User: Which surface of the target, a pentapeptide repeat-containing protein from Gammaproteobacteria, does this antibody Fv cover?

Target: SDLAGGDFRGLDLRLLDAARVDFSDAYFRGADLRGVDLREARLEGASLAHAQISGTYFPLRLAPDEIRMSVNFGTRLRYLPEP

Starting design: VH: EVKLEESGGGLVQPGGSMKLSCAASGFTFSYYPMDWVRQSPEKGLEWVAEIDTKPYDYAIHYAESVKGRFTVSRDDSKSSVYLQMNSLRAEDTGIYYCSGYVLLYWGQGTLVTVSA VL: QVVLTQSPGIMSASPGEKVTITCSASSSVDFIYWFQQKPGTSPKLWIYSTSDLASGVPARFRGSGSGTSYSLTISRMEAEDAATYYCQQYDEHPITFGGGTKLEIK

Expert: It covers a helical stretch bearing target M69 and F73, and neighbouring loops carrying Y27, R29, H50, R76 and R78. Numbering is sequential along each chain, with antibody residues marked VH or VL. All structures and outcomes here are predictions, with no affinity measurements behind them.

User: What happens with VH L104T and VL D52T?

Expert: Predicted binding is greatly reduced. In the starting design, VH L104 rests against target F73, while VL D52 pairs with target R29 and hydrogen-bonds to H50. Threonine offers less hydrophobic surface than leucine and lacks aspartate's charge. Either could matter, but the variant has no reliable pose to inspect.

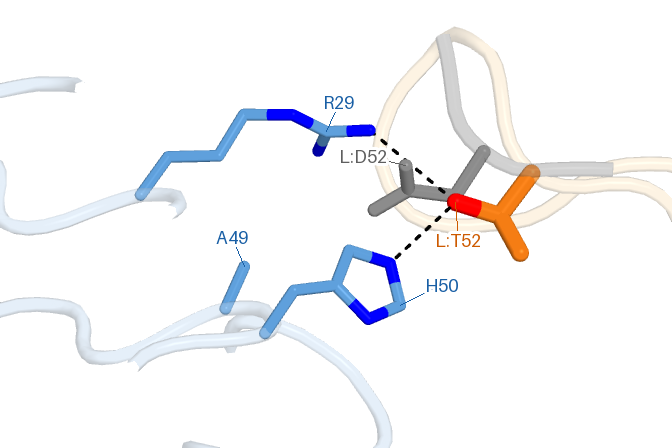
VL D52T beside target R29, A49 and H50, with the old side chain gray, the new one orange and target residues blue. In every panel, a dashed line is a polar contact in that particular model; only those that persist from model to model count as bonds in the text.

User: And VH Y31K with VH D52N?

Expert: Predicted affinity falls sharply. VH Y31 originally touches target D65, and VH D52 forms a salt bridge with target R78. Asparagine cannot keep that charge pair, but with the new placement uncertain, neither mutation can be singled out.

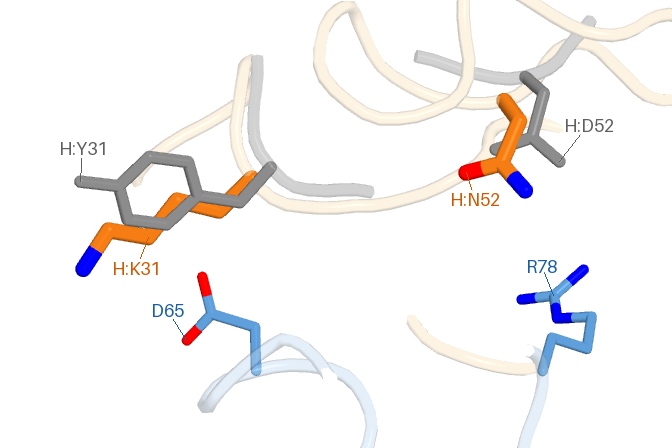
VH Y31K and D52N with target D65 and R78.

User: How about VL D30N and VL D52N?

Expert: This is a large predicted loss. The aspartates pair with target R76 and R29, respectively. No dependable complex emerges, but since asparagine preserves their size, negative charge probably matters at one or both sites.

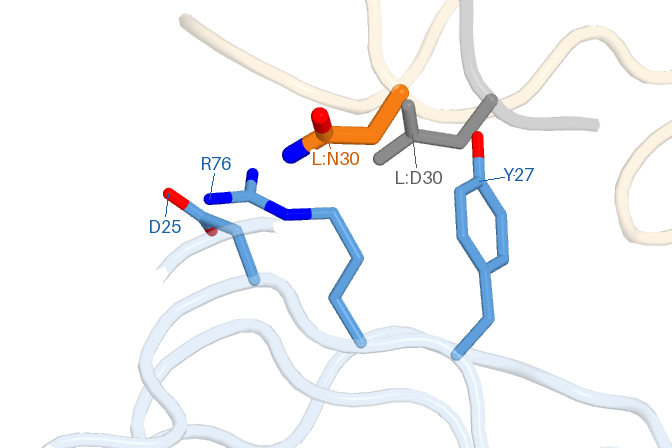
VL D30N near target D25, Y27 and R76.

User: What do VL D52H and VL D91Q do?

Expert: They are predicted to impair binding severely. Both remove acids, the partners of target R29 and R76, respectively. The new contacts are uncertain, though largely neutral side chains plausibly complement these arginines less well.

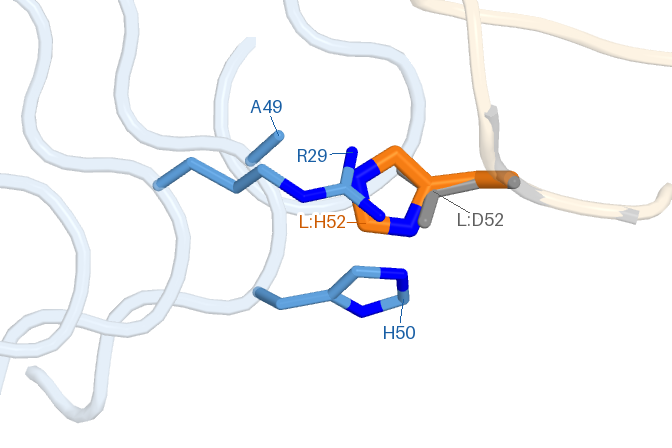
VL D52H, laid onto the earlier pose, with target R29, A49 and H50.

User: What about VH D52L with VH Y56E?

Expert: The design is far inferior by the score. It gives up VH D52's salt bridge to target R78 and the VH Y56 side chain, which lies against target R78 and L80 and hydrogen-bonds to E66. Glutamate might repel that target acid, although no trustworthy pose confirms it.

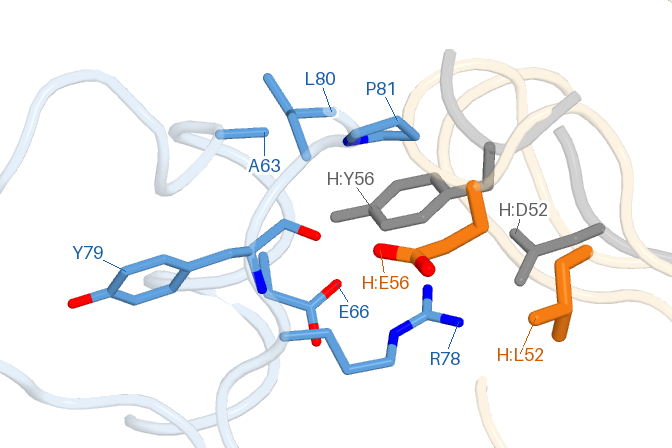
VH Y56E and D52L, laid onto the earlier pose, near target E66, R78 and L80.

User: And VH Y31E with VH Y101K?

Expert: Predicted binding is much reduced, and the antibody cannot be placed reliably. VH Y31 borders target D65, and VH Y101 covers target M69 and F73. An acid beside an acid, or a charge against hydrophobic side chains, could each be costly.

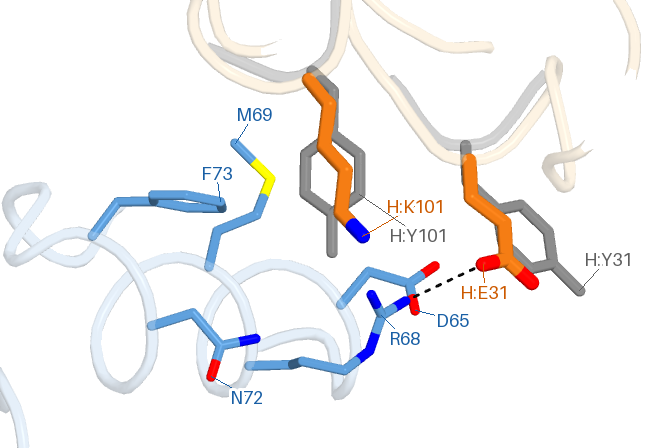
VH Y101K and Y31E with target D65, M69 and F73.

User: How do VH Y31I and VH Y32I fare?

Expert: Predicted affinity falls, though less steeply. The tyrosines contact target D65 and M69, respectively. Shorter, branched isoleucines may fit that surface less well, but their contacts are unresolved.

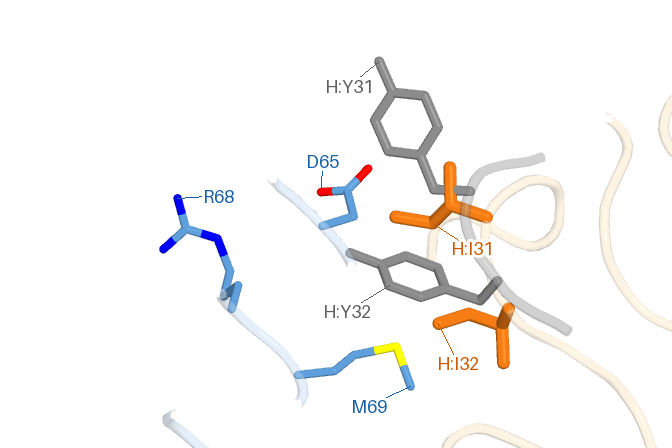
VH Y31I and Y32I near target D65, R68 and M69.

User: What follows from VH Y31N and VL Y48G?

Expert: A large predicted loss, so the starting design remains the current lead. Framework residue VL Y48 lies against target N72 and F73 and hydrogen-bonds to the N72 backbone. Glycine removes that side chain, while VH Y31N removes the ring beside target D65. Lost packing is plausible, though the pose is unreliable.

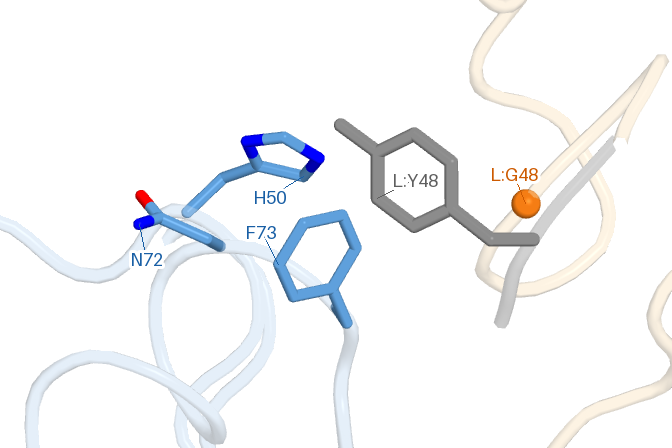
VL Y48G beside target H50, N72 and F73.

User: What about VL S49I and VL Y90I?

Expert: Predicted binding is greatly improved, and this becomes the current lead. VL S49 hydrogen-bonds to the target F73 backbone, whereas isoleucine nestles against target A49, H50 and F73, suggesting that nonpolar bulk suits this spot. VL position 90 only grazes the target before and after.

Elsewhere, VL D30 gains salt bridges to target R9 and R29 and loses its hydrogen bond to Y27. VH Y31 and Y101 lose their packing with target D65 and F73, respectively. The credit belongs to the two mutations together.

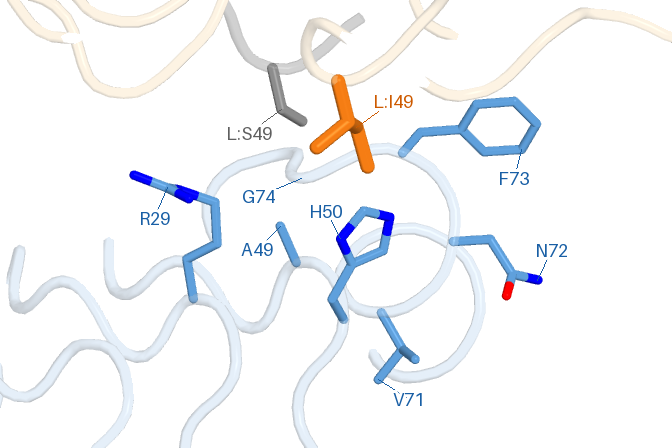
VL S49I among target A49, H50 and F73.

User: On that lead, what do VL D52E and VL D91E do?

Expert: Predicted affinity falls steeply despite the conserved charges. In the current lead, VL D52 hydrogen-bonds to target H50, and VL D91 engages target Y27 and R76. An extra methylene could misplace a carboxylate, but there is no credible pose to show which.

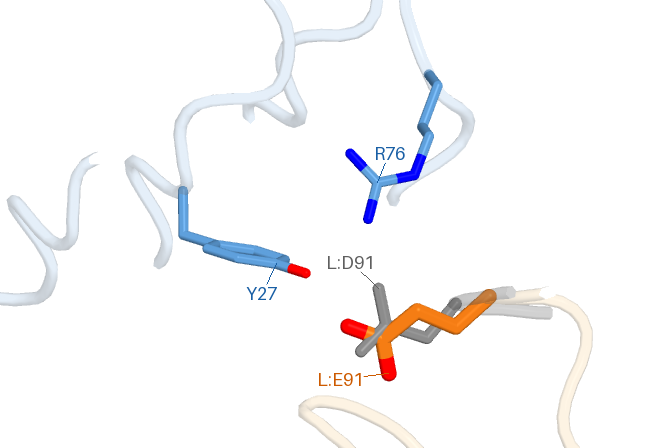
VL D91E, laid onto the earlier pose, with target Y27 and R76.

User: And VL D91E with VH Y31R?

Expert: Predicted binding is essentially unchanged, and neither is carried forward. VL E91 keeps the bonds to target Y27 and R76. VH R31 replaces a marginal contact with a salt bridge to target D65, but approaches the like-charged R68. Glutamate thus seems tolerable at VL 91, pointing toward VL D52E in the preceding loss.

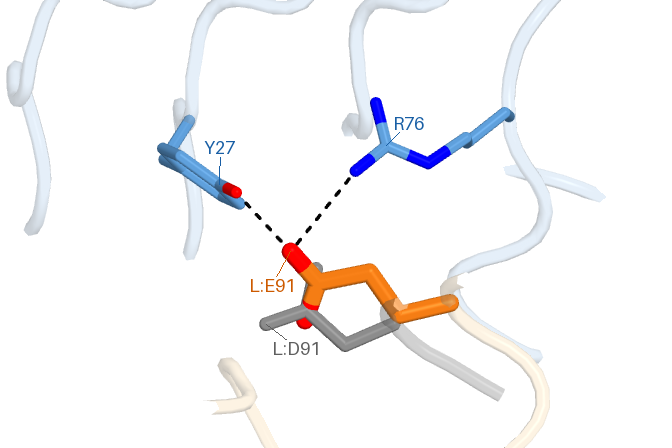
VL D91E beside target Y27 and R76.

User: How about VL D30N with VL I49S?

Expert: The pair is predicted to impair binding heavily. It removes the charge facing target R9 and R29 and the isoleucine contacting target A49, H50 and F73. Both may contribute, though the resulting interface is undetermined.

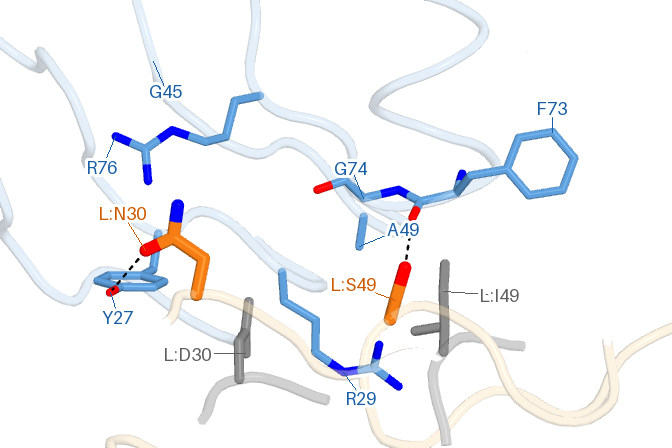
VL I49S and D30N near target Y27, R29, A49 and F73.

User: What do VH Y32Q and VH Y56W give?

Expert: A design inferior by the score. VH position 32 makes little contact either way. VH Y56, which in this lead touches target R78 and hydrogen-bonds to E44, becomes a tryptophan spread over target E66, R78, L80 and P81. VL D30 also loses a backbone hydrogen bond to target R29. Broader packing may not repay the lost polar bonds.

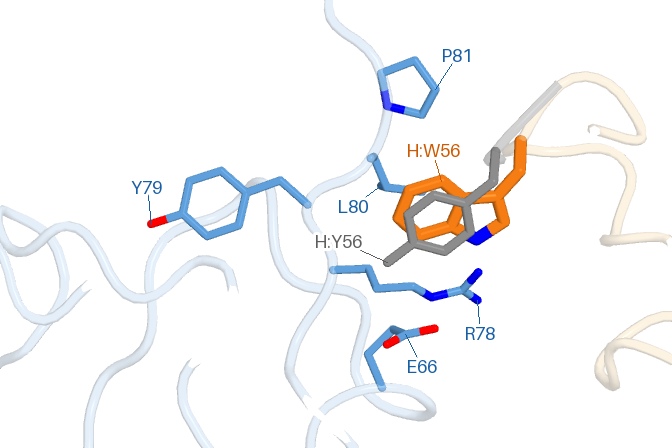
VH Y56W with target E66, R78, L80 and P81, the old binder laid onto the new pose.

User: And VH P55G with VL I49S?

Expert: Predicted binding is strongly reduced, with no well-defined complex. VH P55 rests on target P81, and glycine could both shed that contact and loosen the loop. Both designs restoring VL S49 fare poorly, which supports isoleucine there without isolating its effect.

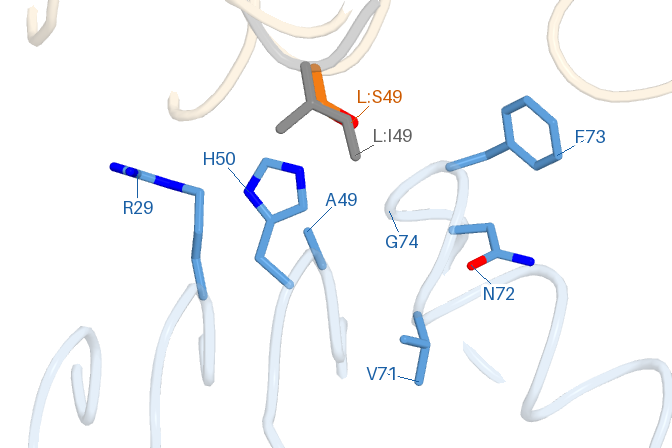
VL I49S, laid onto the earlier pose, near target A49, H50 and F73.

User: What happens with VH D52L and VH L104Y?

Expert: Predicted affinity rises, and both mutations enter the current lead. VH L52 lies against target R78, while VH E50 takes over the salt bridge from VH D52. VH Y104 sits against target F73, which the leucine only brushes. VH Y101 shifts from target M69 to F73, and VH P33 picks up M69.

Aromatic packing and a substitute charge partner may explain the gain. Since VH D52L is acceptable here, its earlier loss may owe more to VH Y56E, although the backgrounds differ.

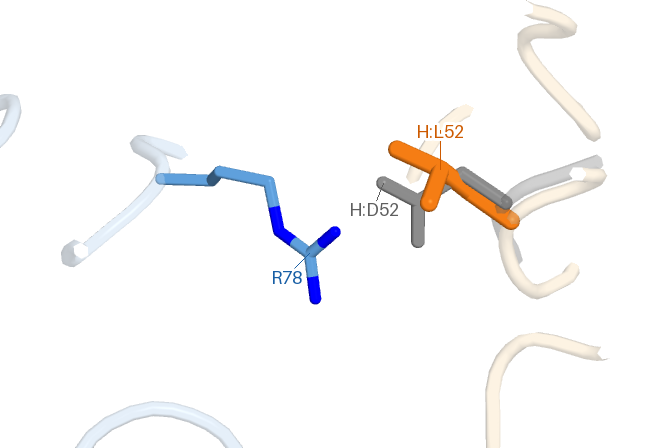
VH D52L beside target R78, the old binder laid onto the new pose.

User: How do VH Y31F and VL Y33W compare?

Expert: Predicted binding is about the same, so the current lead stays. Either ring at VH 31 scarcely reaches target D65. VL Y33W trades a hydrogen bond to the target F73 backbone for packing against that residue, joined by VL Y48, possibly an even exchange.

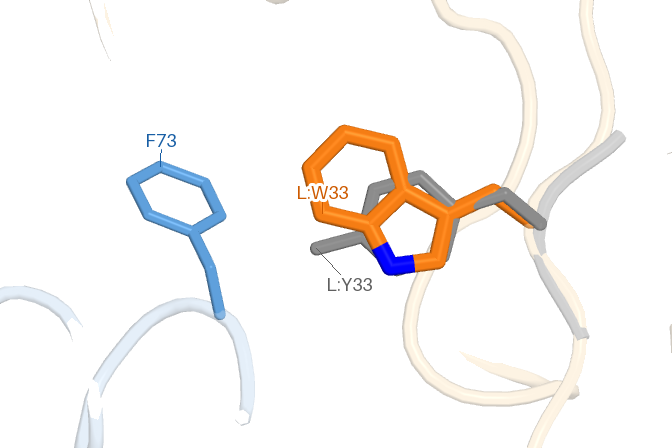
VL Y33W beside target F73.

User: What about VH P33Y and VL Y33N?

Expert: The design is roughly level by the score and is not kept. VH Y33 retains contact with target M69, reaches R78 and hydrogen-bonds to E66, while VH Y56 loses its own bond to that glutamate. VL N33 gives up the bond to target F73 and finds no steady partner, though VL Y48 gains contact there. These changes may cancel.

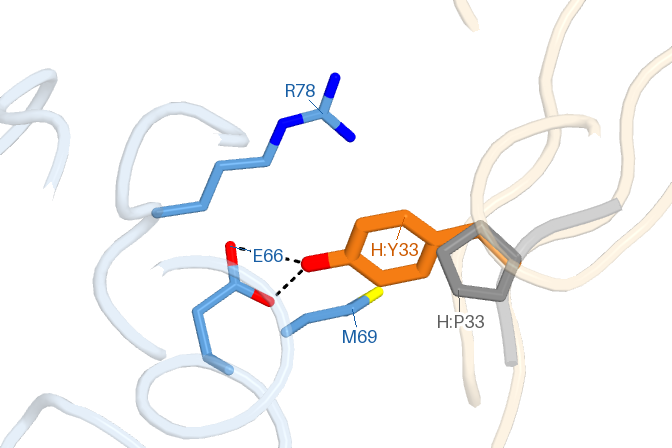
VH P33Y with target E66, M69 and R78.

User: And VH Y31R with VL F31L?

Expert: This is a predicted gain and becomes the current lead. VH R31 turns a glancing contact with target D65 into a salt bridge. VL F31 rests on target G74, whereas leucine only skims that area. The charge pair is a tempting explanation, but VH Y31R gives no net gain alongside VL D91E, so the accompanying mutation or the background probably matters too.

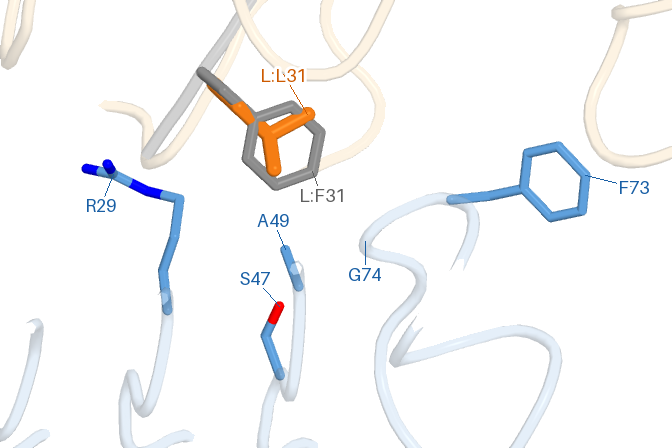
VL F31L near target R29, A49, F73 and G74.

User: Which design is best overall?

Expert: That last one, which is far superior to the start by the score and has a confidently modelled interface. It carries VH Y31R, D52L and L104Y, with VL F31L, S49I and Y90I.

Final design: VH: EVKLEESGGGLVQPGGSMKLSCAASGFTFSRYPMDWVRQSPEKGLEWVAEILTKPYDYAIHYAESVKGRFTVSRDDSKSSVYLQMNSLRAEDTGIYYCSGYVLYYWGQGTLVTVSA VL: QVVLTQSPGIMSASPGEKVTITCSASSSVDLIYWFQQKPGTSPKLWIYITSDLASGVPARFRGSGSGTSYSLTISRMEAEDAATYYCQQIDEHPITFGGGTKLEIK

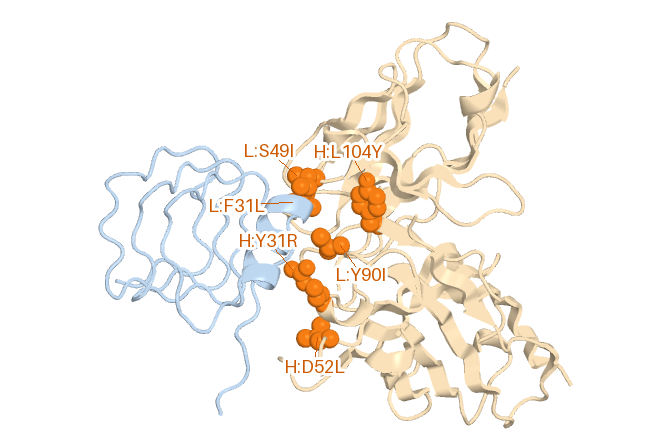
The whole final complex, with the target pale blue, the binder pale orange and side chains that differ from the start as orange spheres.

User: What does this target want from a binder?

Expert: The predictions favor a hydrophobic centre bordered by matched charges. Aromatic VH Y101 and Y104 and aliphatic VL I49 surround target F73, while VH P33, VH V102 and VL I90 cover target M69 and T75.

Around them, acids meet the target's arginines: VL D30 faces R9 and R29, VL D91 faces R76, and VH E50 faces R78, with leucine at VH 52 alongside. VH R31 complements target D65, VL D52 hydrogen-bonds to target H50, and VH Y56 supplies both a ring and hydrogen bonds near target E66 and R78. VL 33 appears more permissive.

Because the mutations come in pairs, individual preferences remain inferences. The predictions argue against neutralizing the VL acids, lengthening VL D52, shrinking VL Y48 or I49, replacing VH Y56, or placing a charge at VH 101 against the hydrophobic centre.